Scientist: The target is the ribosomal processing cysteine protease Prp from Eubacteriales.

Target sequence: MICAEFFKKGGKLIGFSISGHSGAACSGRDIVCAAVSSAAYLTANTVTDVIGVKAGVSAGGGRMELTVPDSGADKCAVTLKGFRLHMEGLRKQYPEYLHVHDTEV

Starting minibinder sequence: SLPLSQEKAEAQAEGILDALGPGSAEEKIARVEIHRELARQFVEGLLELAGDDEELRAAFRRAQRHMTRVLDIARARLEAEIQ

Structure prediction before any mutation:
Amino acid sequence: MICAEFFKKGGKLIGFSISGHSGAACSGRDIVCAAVSSAAYLTANTVTDVIGVKAGVSAGGGRMELTVPDSGADKCAVTLKGFRLHMEGLRKQYPEYLHVHDTEV
Amino acid sequence: SLPLSQEKAEAQAEGILDALGPGSAEEKIARVEIHRELARQFVEGLLELAGDDEELRAAFRRAQRHMTRVLDIARARLEAEIQ
């Protein structure tokens, strides 16, 4: 099961956590894992290296997490919304393989 | 603009390789090509959301070019395993 968790603060997206998208966990669901992994890396690179917001990023052990500081949330809003919408679209196609939820922090 | 470095691309290629499931090098190359197409589709959605924000559109295209470099490196490393 791939899990995509989106972090909200005051109604603003400030980050995400993705798990179950790599390694042995992907057996029999390679297309969904590839979709999640490619979108997550591209989202993180856009935030950190192109928009230039200093985000907390960790990746490894089948888990990837990104958090932006409150001061950077507005600059990242479209990027994070696009990633969340993309994950929701994948969930509708692959409901047995992908969970998507929001957590207010 | 901030640099998307070759060193970062190499590190991210290693992350992609670690994220590929079990299989032969040939099967993993096929997965890399699936990553490439799905990244392209994701960027199409991002560009639609950006609308006429030219700065943000350029940002998404720059990120896509970097992802292409990452995937090229990952594929090249798998091809070396076959040789």

Colleague: Every structure and effect on binding here is computed rather than measured.

Scientist: How would binding shift if the binder took on L4→M + A19→T?

Colleague: It would probably not shift. M4 trades target D49 for N45, while T19 keeps target S22 and adds S37. The starting design remains our reference.

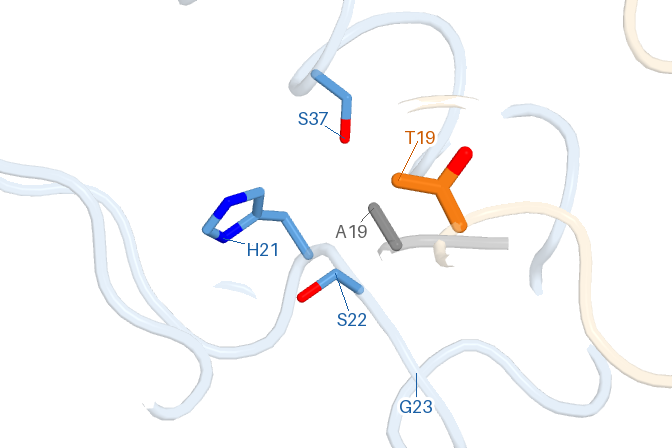
A19→T near target S22 and S37, with the old side chain gray, the new orange and target residues blue. Throughout, dashed lines are the polar contacts of just the one model drawn; the text follows the consensus of the predictions, so the two can differ.

Scientist: Does L4→N + A39→Q enhance affinity?

Colleague: No, predicted affinity drops sharply. Q39 fits more closely against target S38 and L42, but the binder's loop residue 4 leaves target D49, and its R31 loses a salt bridge to target D30.

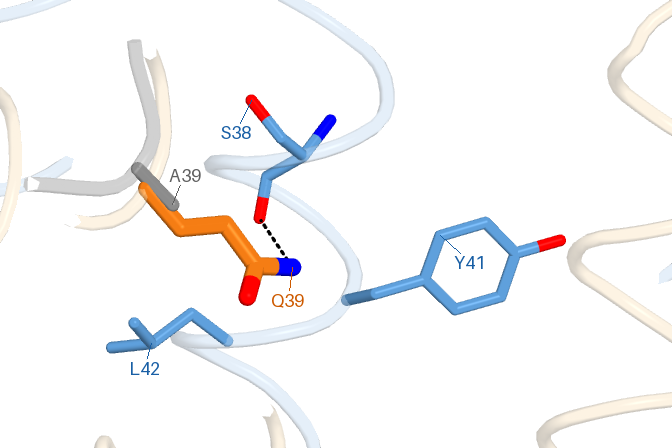
A39→Q beside target S38, Y41 and L42.

Scientist: Tell me whether A39→N + F60→Y leaves binding better or worse.

Colleague: Better, by prediction, making this the reference. In helix 3, Y60 gives up target V78 but hydrogen-bonds to T79, while N39 only grazes the target. Binder L4 also gains a backbone hydrogen bond to target D49. Neither change can be credited alone.

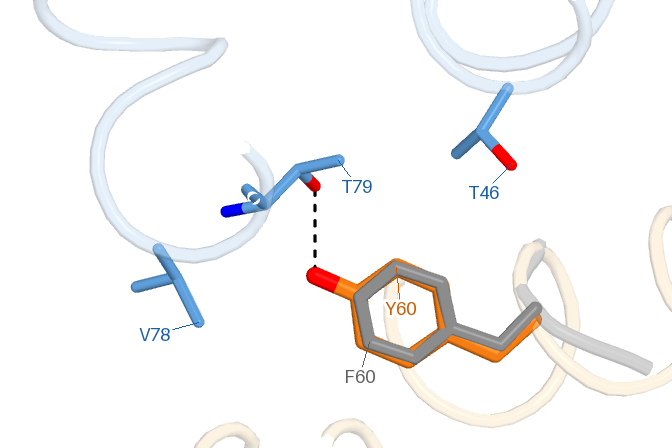
F60→Y among target T46, V78 and T79.

Scientist: What would F42→R + A50→W do to binding?

Colleague: It would likely weaken greatly. F42, in helix 2, nestles among target A39, L42, F83 and H86, while binder A50 merely brushes target V78. The variant cannot be placed reliably, perhaps because that largely nonpolar pocket disfavors a charge.

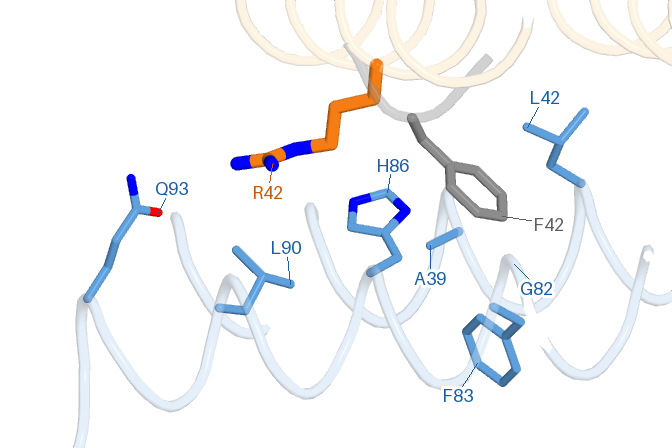
F42→R with target A39, L42, F83 and H86.

Scientist: Is affinity enhanced with F42→R + A63→T?

Colleague: No, it is predicted to fall steeply, again without a dependable binding arrangement. Binder A63 normally touches target L42, so threonine might crowd it, but the shared arginine is the likelier cause.

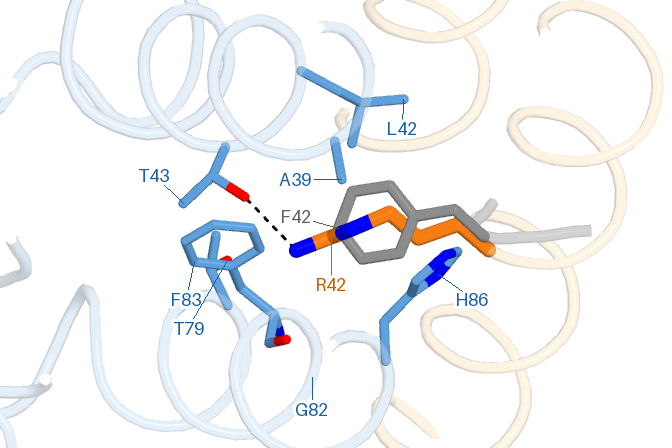
F42→R with target L42, T43, F83 and H86.

Scientist: Is binding better or worse with L49→F + R62→Y?

Colleague: Far worse, as modelled. F49 leaves target L85 for V78 and G82, and Y62 keeps target V50. The binder's opening loop loses contacts with target D49, though these shifts hardly explain so large a drop.

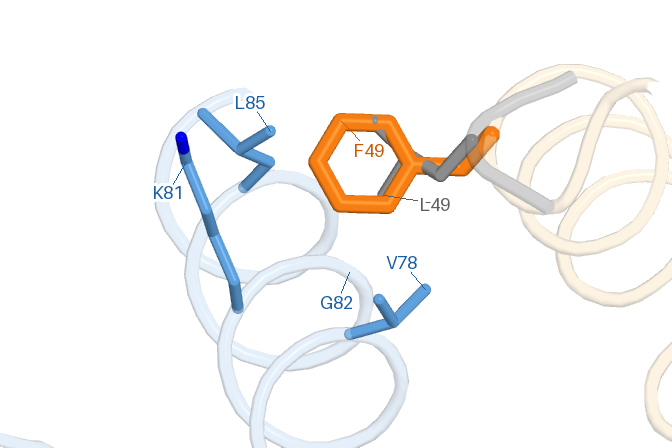
L49→F near target V78, K81, G82 and L85.

Scientist: How would binding respond to P3→S + F42→L?

Colleague: It would likely weaken a great deal. The new leucine stays in the pocket but misses target F83, and S3 loosens from target D49. Being nonpolar may not suffice at binder position 42.

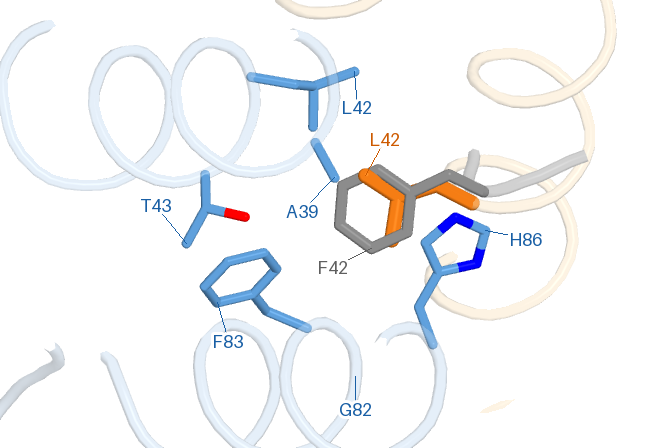
F42→L among target A39, L42, F83 and H86.

Scientist: Does F42→G + A59→V raise affinity?

Colleague: No, expected affinity is much diminished, and no reliable pose emerges. Glycine presumably leaves the pocket empty, although enlarging binder A59 beside target V50 could contribute.

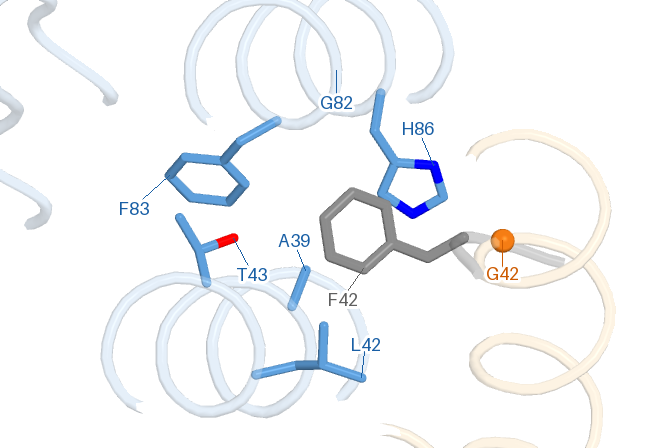
F42→G laid onto the reference's pose, near target L42, F83 and H86.

Scientist: Tell me how H35→V + Y60→F compares with the reference.

Colleague: It is predicted to bind better and becomes the reference. In helix 2, H35 hydrogen-bonds to the backbone of target A34 and touches S38; V35 instead rests against target A34 and A35, plausibly suiting those small nonpolar residues. F60 exchanges its hydrogen bonding for renewed contact with target V78. Either change could be responsible.

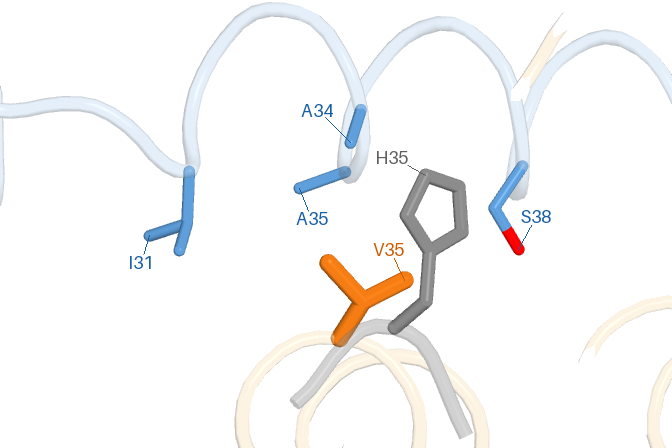
H35→V beside target A34, A35 and S38.

Scientist: How would R31→K + F42→Y shift binding?

Colleague: Probably very little. K31 keeps target I31 and adds a salt bridge to D30. Y42 retains the pocket contacts, adds target G82 and hydrogen-bonds to T43. An aromatic ring seems to fit, but the extra polar bonds bring no net gain.

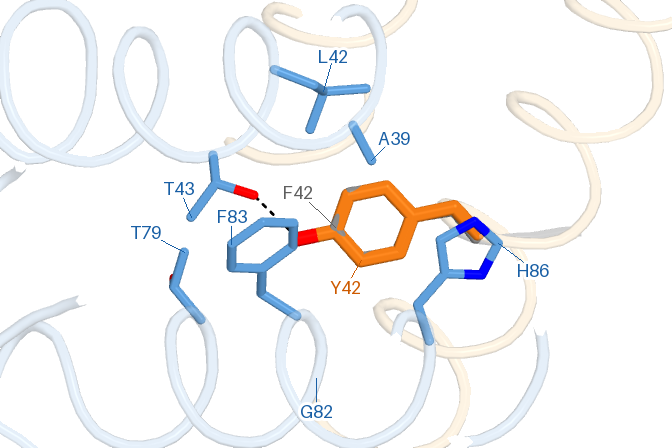
F42→Y among target T43, G82, F83 and H86.

Scientist: Does G21→V + A59→Y show enhanced affinity?

Colleague: No, computed affinity is diminished. Loop residue V21 engages target A25, C26 and D30, where glycine only skimmed C26, and Y59 adds target I51. However, binder P3 and L4 lose interactions with target D49, so the added bulk may unsettle the fit.

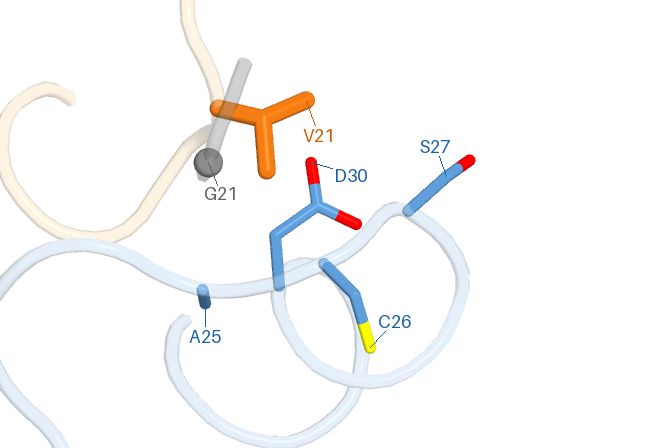
G21→V near target A25, C26 and D30.

Scientist: Better or worse with A19→Y + N39→I?

Colleague: Neither; predicted binding looks about equal. From helix 1, Y19 reaches beyond target C33 and A34 to hydrogen-bond with H21, and I39 sits closer against target S38 and L42. Binder I16 and V35 lose contacts, possibly offsetting that.

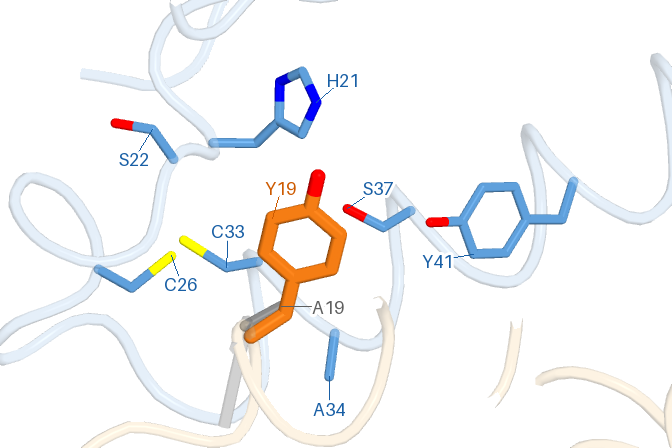
A19→Y with target H21, S22, C33, A34 and S37.

Scientist: What happens to binding with L4→R + A19→L?

Colleague: It would likely weaken sharply. L19 keeps alanine's partners, but R4 loses the leucine's hold on target N45, D49 and V50, and binder Q12 loses its hydrogen bond to target N45. Alongside the methionine and asparagine trials, this suggests position 4 needs a nonpolar side chain.

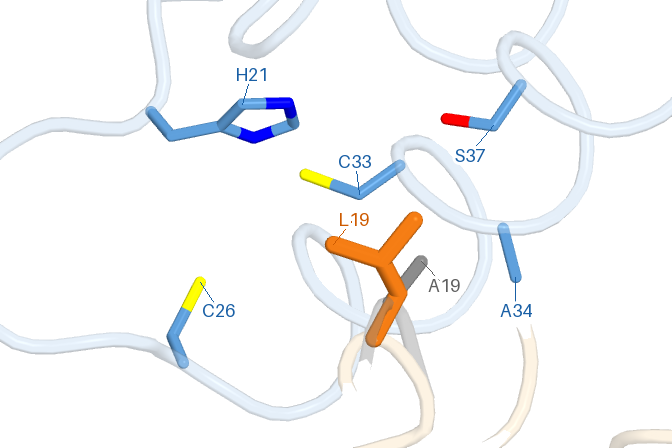
A19→L beside target C33 and A34.

Scientist: Does P3→R + H66→N improve affinity?

Colleague: No, it is predicted to be comparable. R3 lets go of target D49, and binder residue 66 stays peripheral. Binder L4 also loses its backbone hydrogen bond to D49, so that loss alone probably cannot explain the earlier drops.

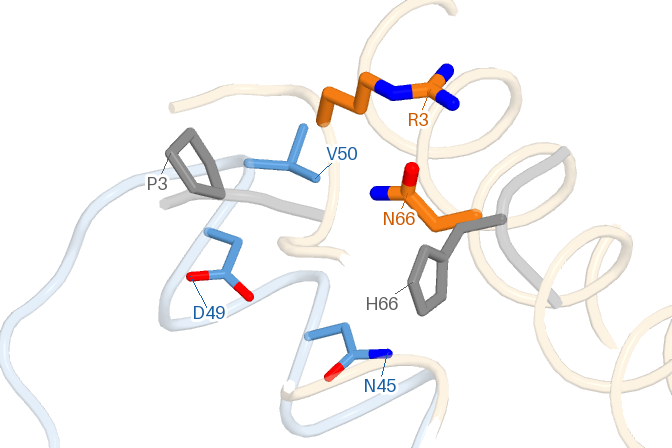
P3→R and H66→N with target N45, D49 and V50.

Scientist: Tell me whether A19→E + L49→F binds better or worse.

Colleague: Neither; modelled binding is about equal. E19 spreads toward target H21 and hydrogen-bonds to S37, while F49 swaps target V78 for G82. That casts suspicion on R62→Y in the earlier pairing, though the reference has since changed.

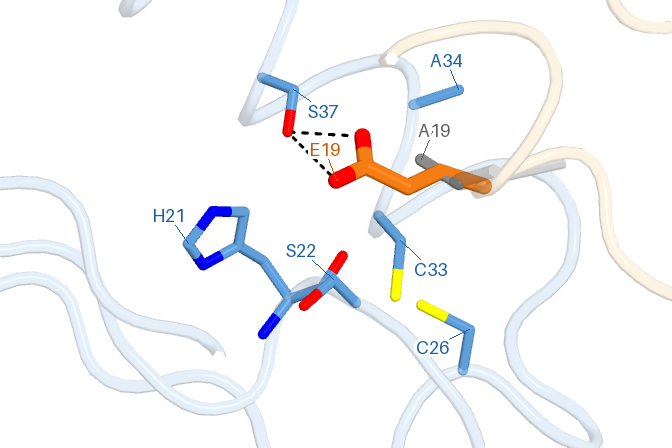
A19→E near target H21, C33, A34 and S37.

Scientist: How would binding shift with L20→K + F60→Q?

Colleague: It would likely weaken greatly. Q60 loses target T46 and scarcely reaches V78 and T79, while K20 loses leucine's already faint contacts. Removing the ring from that patch is the more plausible cause.

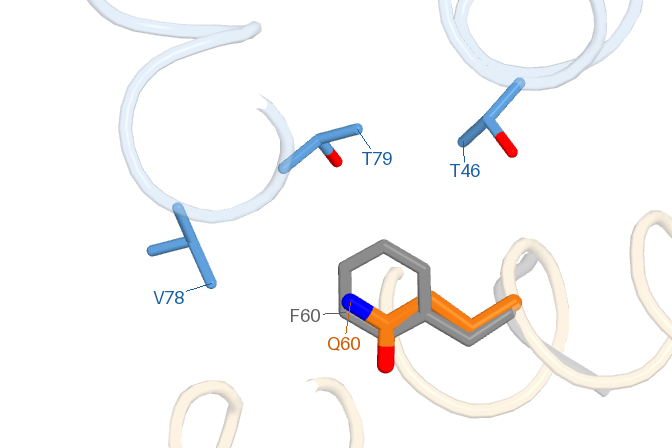
F60→Q among target T46, V78 and T79.

Scientist: Does A19→S + I34→W enhance affinity?

Colleague: No, expected affinity is comparable. S19 keeps target C33 and A34, adding a hydrogen bond between its backbone and A34's. W34 touches only target I31, as isoleucine does, so its bulk finds no new partner.

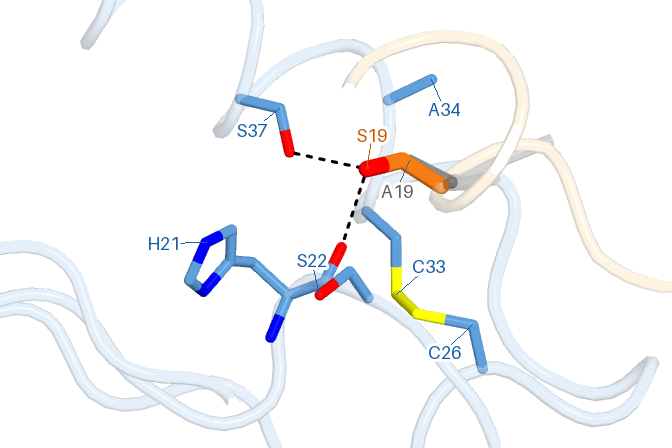
A19→S beside target C33 and A34.

Scientist: Which design comes out best overall?

Colleague: The one carrying H35→V + A39→N, with F60 restored. It is predicted to bind far better than the start, through a confidently modelled interface.

Its sequence: SLPLSQEKAEAQAEGILDALGPGSAEEKIARVEIVRELNRQFVEGLLELAGDDEELRAAFRRAQRHMTRVLDIARARLEAEIQ

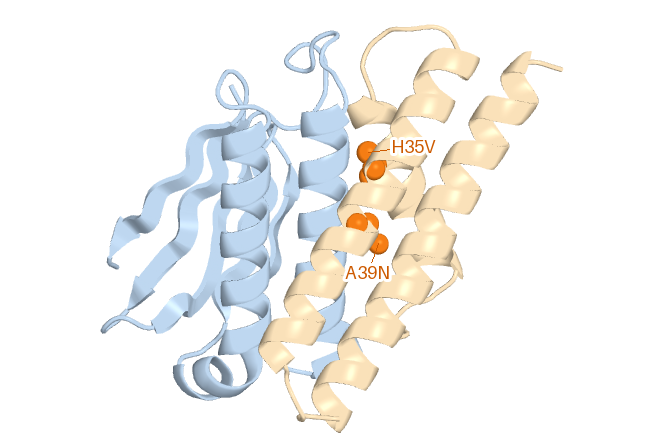
The final complex, with the target pale blue, the binder pale orange and side chains differing from the start as orange spheres.

Scientist: What does this target want from a binder?

Colleague: The predictions favor nonpolar side chains fitted against its helices, though paired changes make each assignment an inference. Binder position 42 wants phenylalanine or tyrosine in the pocket of target A39, L42, F83 and H86. Position 60 likewise favors a ring against target T46 and T79, and position 4 leucine or methionine near target N45. The best design also sets V35 against target A34 and A35, with polar links from binder K8 to target D49 and from binder Q12 to target N45.

Binder position 19 accepts varied side chains without evident gain. The predictions argue against arginine, leucine or glycine at 42, glutamine at 60, and asparagine or arginine at 4, and against assuming that extra bulk or hydrogen bonds will strengthen binding.